# A nanobody against an actinomycete serine/threonine protein kinase

The nanobody covered a largely helical surface of a serine/threonine protein kinase from Actinomycetes, along with a neighbouring loop. Small and hydrophobic side chains lined this surface, with charged residues among them.

Target sequence: MADAACPGCGLALPATPGAPAREGYRSSPECAALLGEVVAFGMAHPVELARWHQTTTDAYLLQHVSADTKPIAMCFALNTLYLVLERGWTGLEGRAAHGHLANTVPRDEWLRFDVPASVGDVTVLEPALASSPEEQAAAVERWGRSVWAAWSHVHDDVRAMTDRQLGGWRP

Starting nanobody: QVQLVESGGGLVQAGGSLRLSCAASGSDFGIIVSGWYRQAPGKQRELVAAILFNGRTKYADSVKGRFTLSRDNAKNTVYLQMNSLKPEDTAVYYCNVFADDFYWGQGTQVTVSS

Predicted starting complex, target first:
Amino acid sequence: MADAACPGCGLALPATPGAPAREGYRSSPECAALLGEVVAFGMAHPVELARWHQTTTDAYLLQHVSADTKPIAMCFALNTLYLVLERGWTGLEGRAAHGHLANTVPRDEWLRFDVPASVGDVTVLEPALASSPEEQAAAVERWGRSVWAAWSHVHDDVRAMTDRQLGGWRP
Amino acid sequence: QVQLVESGGGLVQAGGSLRLSCAASGSDFGIIVSGWYRQAPGKQRELVAAILFNGRTKYADSVKGRFTLSRDNAKNTVYLQMNSLKPEDTAVYYCNVFADDFYWGQGTQVTVSS
Repeated sequence: MADAACPGCGLALPATPGAPAREGYRSSPECAALLGEVVAFGMAHPVELARWHQTTTDAYLLQHVSADTKPIAMCFALNTLYLVLERGWTGLEGRAAHGHLANTVPRDEWLRFDVPASVGDVTVLEPALASSPEEQAAAVERWGRSVWAAWSHVHDDVRAMTDRQLGGWRP
Repeated sequence: QVQLVESGGGLVQAGGSLRLSCAASGSDFGIIVSGWYRQAPGKQRELVAAILFNGRTKYADSVKGRFTLSRDNAKNTVYLQMNSLKPEDTAVYYCNVFADDFYWGQGTQVTVSS
């Protein structure tokens, strides 16, 4: 059986014939299946992993951007990577910020940034291979940091946009 | 924005069966994981069962062999068939999905009398 390279993140896994692509993401079905495993494991271990759900969502989205990805979704993934990884916010606080911003920033102000040629070498495979909640949390953090680094061309814009839009607001 | 509607709860005698349904609507993103949590009085909410988009299922040890999770993709609905019910299964059961975020249903009460 031939490996299928994910069109978004490049992860190559044995192809599952006839498996449908995930709607709204430039992702192989095999990559989406690994995301499902990571999420399900996190659902079973909420004490250790609930704070990392947002980073999982952000990293996957930013590696699988498609033509259908809305500017607000891209900005939300980028701004919570910034807040969690650089500002020490929890993923839950980042999700609360999304709710606040959705209610306060006009929809036509959200910008779509250019997708980098490489979206990072760490993929959903790393957290999928974890054998404990602690290992998965560490793998999600490495995944998030790798993706954030791959998007370095937008860092200054994302930091400025996020800080301006929040204006001192905290959950 | 995903909206979830649970149904199928109720009162049943020990040894009986119930079937819960959870219909999802309003998602612009494909659902990756669907599942059921439950919360009994005075206890923490716990995962009961989950089904991934590829059909793989996961169950809490306490319900394995008695509960079966299934999915109807055309209706965007998951079902939890609960057999051999015990008083310890008494709880509010919450549907939960992961798509672009986590979404929760309103909860449906299941009461198992001895």

All structures and binding outcomes here were computational predictions, and none was measured. Numbering is sequential along each chain, not by an antibody scheme. Each trial mutated the baseline, the best design up to that point, and was compared with it.

## 1. I32->T

The binder's I32, in CDR1, lay against target R22 and L35. With threonine there, predicted affinity was essentially unchanged, and the mutation was not kept. T32 still met L35 and hydrogen-bonded to R22, perhaps trading hydrophobic contact for a polar interaction of similar worth.

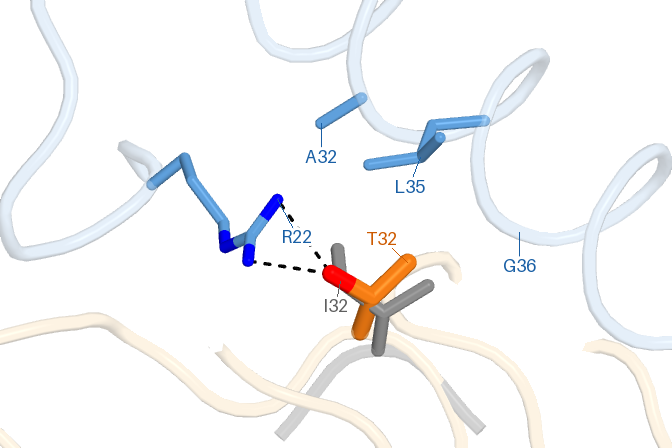
I32->T near target R22 and L35, with the old side chain gray, the new one orange and target residues blue. Throughout, dashed lines are the polar contacts of just the one model drawn; the description keeps to bonds found in a majority of the models.

## 2. I32->V/L52->S

I32 was mutated again, together with CDR2's L52, which rested on target G36 and E37. The pair was expected to leave affinity about level, so the baseline stood. V32 retained isoleucine's partners, S52 found no steady contact, and binder K58 lost its salt bridge to E37. Neither that bridge nor the leucine appeared essential.

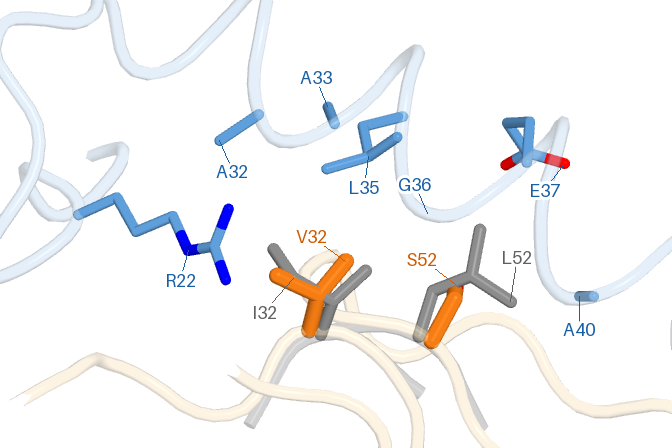
I32->V/L52->S beside target R22, L35, G36 and E37.

## 3. F53->W/F98->I

In CDR2, F53 contacted target P29, A32 and A33; in CDR3, F98 contacted V39. The combination was expected to reduce affinity and was dropped. The variant could not be placed reliably on the target, so contacts offered no explanation and neither mutation could be singled out.

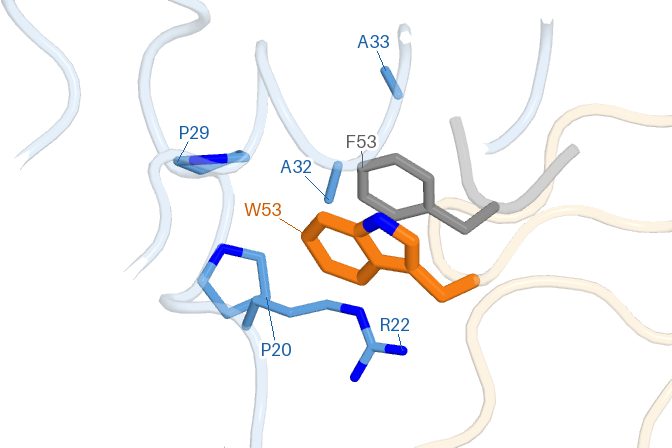
F53->W near target P29, A32 and A33.

## 4. V33->R/R56->H/F98->Y/D100->N

Binder V33 sat against target G36 and V39, R56 formed a salt bridge with E37, F98 met V39, and D100 only grazed Y25 and T57. Modelled affinity fell, and the set was discarded. The binding mode was uncertain. Crowding a long, charged arginine onto a nonpolar patch and losing the salt bridge were both plausible costs.

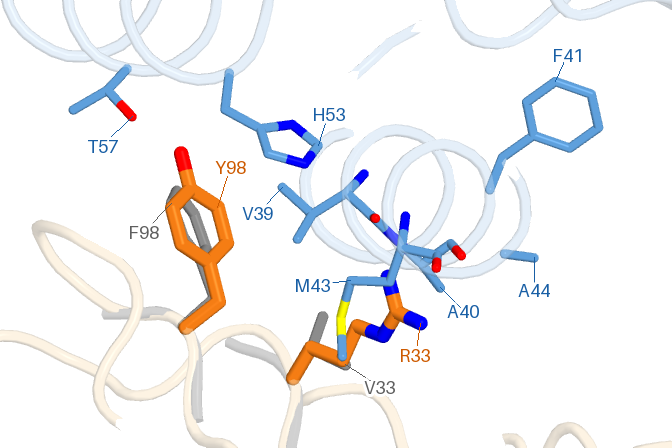
V33->R and F98->Y laid onto the earlier design's pose, near target V39, A40, M43 and H53.

## 5. R56->Y

This mutation alone replaced the CDR2 arginine paired with target E37. It was expected to reduce affinity, and R56 stayed. No dependable pose emerged, but the result suggested that a flexible, positive side chain suited this glutamate better than a neutral ring.

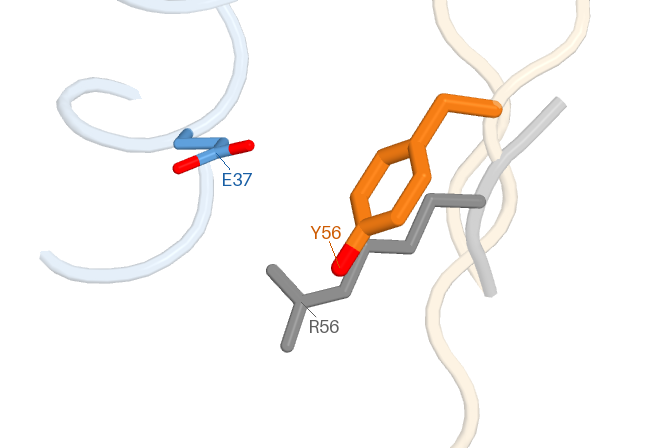
R56->Y beside target E37.

## 6. D100->G

D100, in CDR3, made only marginal contact with target Y25 and T57. Glycine was expected to enhance affinity greatly, and this variant became the baseline. G100 remained just as peripheral, but binder F102 gained a backbone hydrogen bond to target R95. Removing a carboxylate with no evident partner may have let the loop settle more favorably.

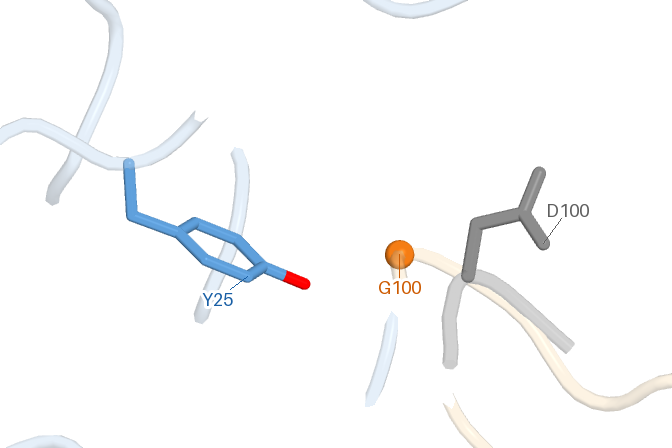
D100->G near target Y25.

## 7. I32->L/L52->A/N54->S/K58->Y

Binder I32 touched target R22 and L35, L52 touched G36 and E37, and N54 brushed A33. K58 paired with E37 and lay against A40. Together the mutations raised predicted affinity, and all were carried forward.

The pose shifted. L32 now lay on target A32, L35 and G36, A52 made only light contact, S54 hydrogen-bonded to E37, and Y58 covered A40, F41 and A44. Binder V33 additionally reached A40 and M43, while D28 lost a salt bridge to K70 and approached the like-charged E23. Broader nonpolar coverage of the helix probably outweighed the lost ion pairs, though no mutation was isolated.

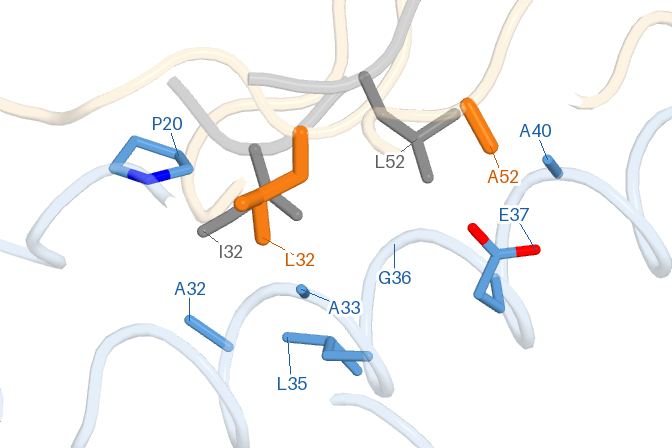
I32->L and L52->A against target A32, L35, G36, E37 and A40.

## 8. R56->K/A99->D

R56 still held its salt bridge to target E37, whereas CDR3's A99 had no steady partner. No clear change in affinity was expected, and the baseline was retained. K56 only skimmed E37, and D99 made no lasting contact. Compared with the earlier tyrosine, this hinted that a nearby positive charge could suffice without a tight bridge.

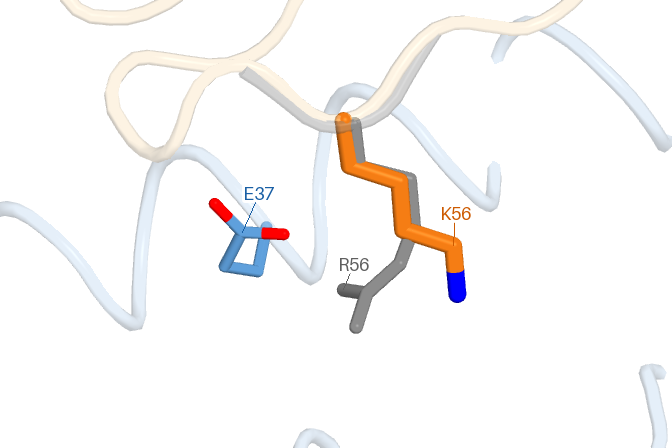
R56->K beside target E37.

## 9. A52->F/Y58->F

Binder A52 lightly touched target G36, E37 and A40, and Y58 spanned A40, F41 and A44. Predicted affinity dropped sharply, so neither mutation was kept. The complex was too uncertain to interpret. A phenyl ring at 52 may not have fitted the shifted pose, but the loss of Y58's hydroxyl could also have mattered.

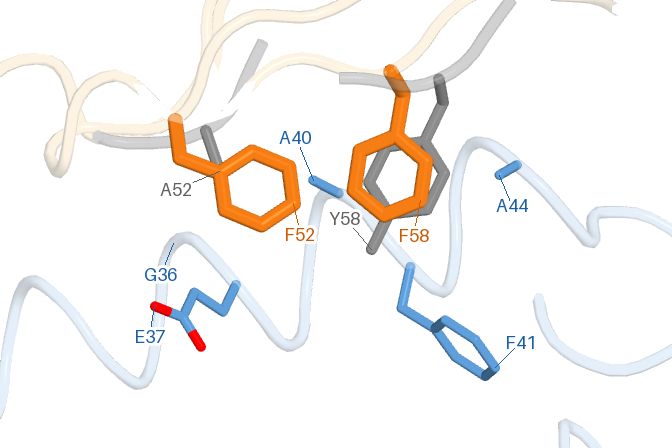
A52->F/Y58->F along target G36, E37, A40, F41 and A44.

## 10. F53->L/A99->D

In the shifted pose, binder F53 lay against target G18, A19 and P20, while A99 still lacked a partner. These mutations were expected to enhance affinity and entered the baseline together.

L53 contacted target A33, and D99 grazed Y25. Binder D28 and F29 gained backbone hydrogen bonds to E23, and F29 also to R22, although S54 lost its backbone bond to E37. The smaller leucine may have helped CDR1 settle against the target loop. A99->D had been part of a neutral pair in trial 8, which pointed toward F53->L without isolating it.

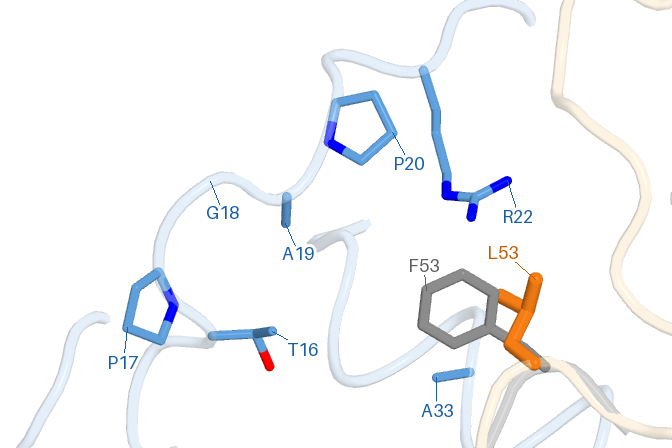
F53->L near target G18, A19, P20 and A33.

## 11. S54->P/F98->V

Binder S54 hydrogen-bonded to target E37, and F98 now reached L35, V39, H53 and T57. A large loss of affinity was predicted, and the baseline stood. P54 met target T16 and A19 instead, V98 contacted only V39 and M43, and CDR1's backbone bonds to E23 disappeared. Proline has no hydrogen-bond donor and valine lacks the ring's reach, so either could have contributed.

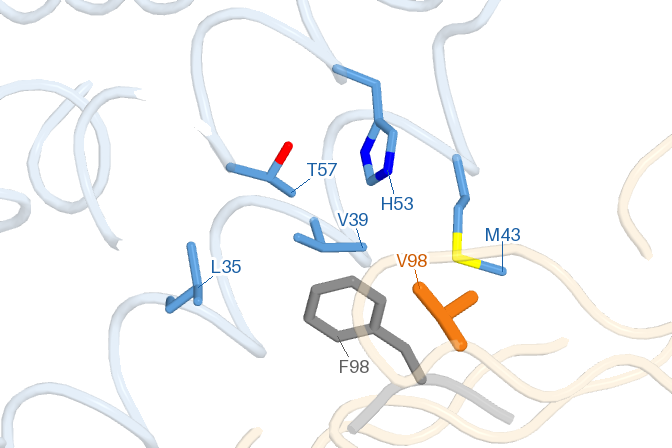
F98->V among target L35, V39, M43, H53 and T57.

## 12. D28->S/G100->N

CDR1's D28 shared a backbone hydrogen bond with target E23 despite their like charges; G100 grazed Y25 and T57. Expected affinity hardly moved, and the pair was not adopted. S28 retained only faint contact with E23, N100 rested against Y25, and binder G30 gained a backbone bond to R22. Charge relief may have offset the lost bonds to E23. The tolerance of asparagine suggested that trial 6 owed more to removing charge than to glycine itself.

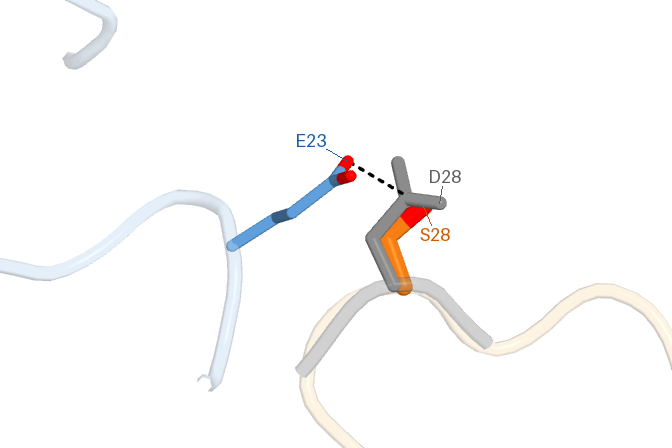
D28->S beside target E23.

## 13. L32->I/V33->S/Y58->L/F102->Y

These binder residues all lay along the helical face: L32 on target A32, L35 and G36; V33 on G36, V39, A40 and M43; Y58 on A40, F41 and A44; and F102 on V39, M43 and H53. The set was expected to reduce affinity severely and was discarded. No trustworthy pose was obtained. Adding hydroxyls at 33 and 102 while removing the ring at 58 plausibly disrupted the hydrophobic core.

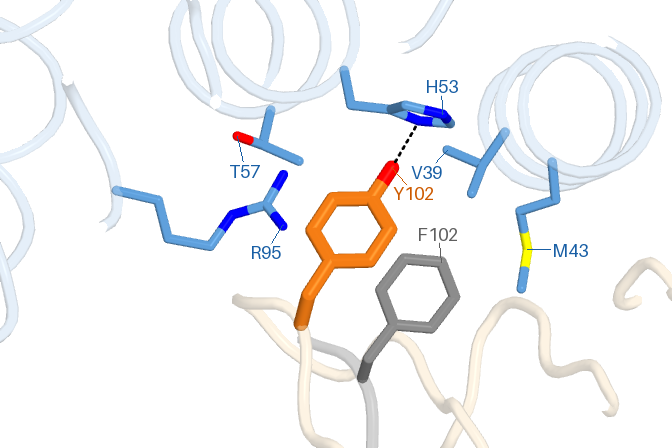
F102->Y near target V39, M43, H53 and R95.

## 14. L32->V/Y58->I

Binder L32 covered target A32, L35 and G36, and Y58 covered A40, F41 and A44. Computed affinity was much lower, leaving the baseline in place. V32 kept the same partners, but I58 no longer reached F41, and CDR1 lost its backbone bonds to E23. Losing the aromatic contact was a likely cause, though the shorter valine may have shared responsibility.

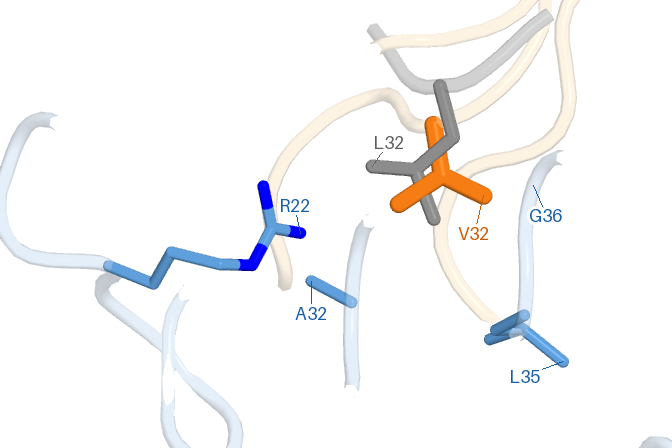
L32->V near target A32, L35 and G36.

## 15. F29->E

CDR1's F29 contacted target R22, Y25, S27 and A32, and its backbone bonded to R22 and E23. Glutamate was expected to leave affinity much the same and was not kept. E29 preserved the R22 bond and Y25 contact. The backbone bonds to E23 were lost, but binder G30 and D99 gained ones to R22, which may have compensated.

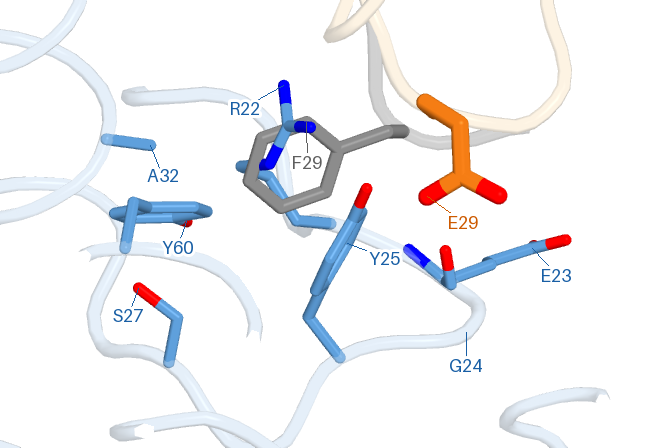
F29->E beside target R22, E23, Y25 and S27.

## The best design and what the target favored

The best design came from trial 10 and carried I32->L/L52->A/F53->L/N54->S/K58->Y/A99->D/D100->G. It had a confidently modelled interface and far higher predicted affinity than the starting nanobody.

Final sequence: QVQLVESGGGLVQAGGSLRLSCAASGSDFGILVSGWYRQAPGKQRELVAAIALSGRTYYADSVKGRFTLSRDNAKNTVYLQMNSLKPEDTAVYYCNVFDGDFYWGQGTQVTVSS

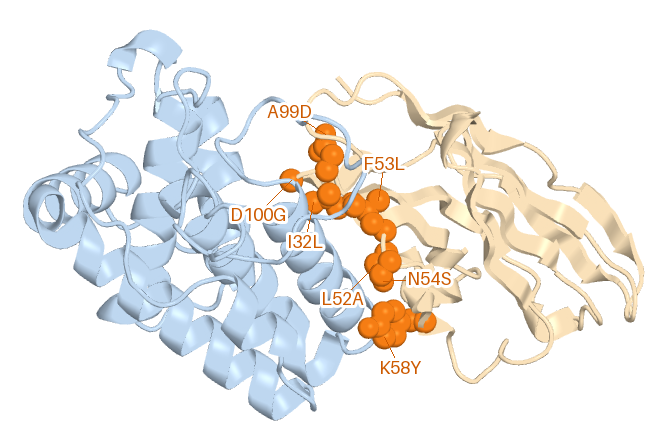
The final complex, with the target pale blue, the binder pale orange and side chains that differ from the start as orange spheres.

The predictions favored hydrophobic coverage of the target helix from A32 to A44. Binder L32, V33 and L53 supplied aliphatic contacts, Y58 reached target F41, and F98 and F102 lay over V39 and H53. Framework residues Y37 and L47 met target M43.

Target E37 was best served by a positive side chain at binder position 56, accompanied by serine at 54 and a small residue at 52. The target's R22–E23 loop was held through backbone hydrogen bonds, and binder positions 28 and 29 tolerated polar replacements. Position 100 favored an uncharged residue.

The clearest things to avoid were aspartate at 100 and tyrosine at 56, each compared by a single mutation. Variants with polar residues at 33, bulky rings at 52 or 53, proline at 54, or replacements for Y58, F98 or F102 also lost predicted affinity, but those mutations came in groups, so their individual costs remained uncertain.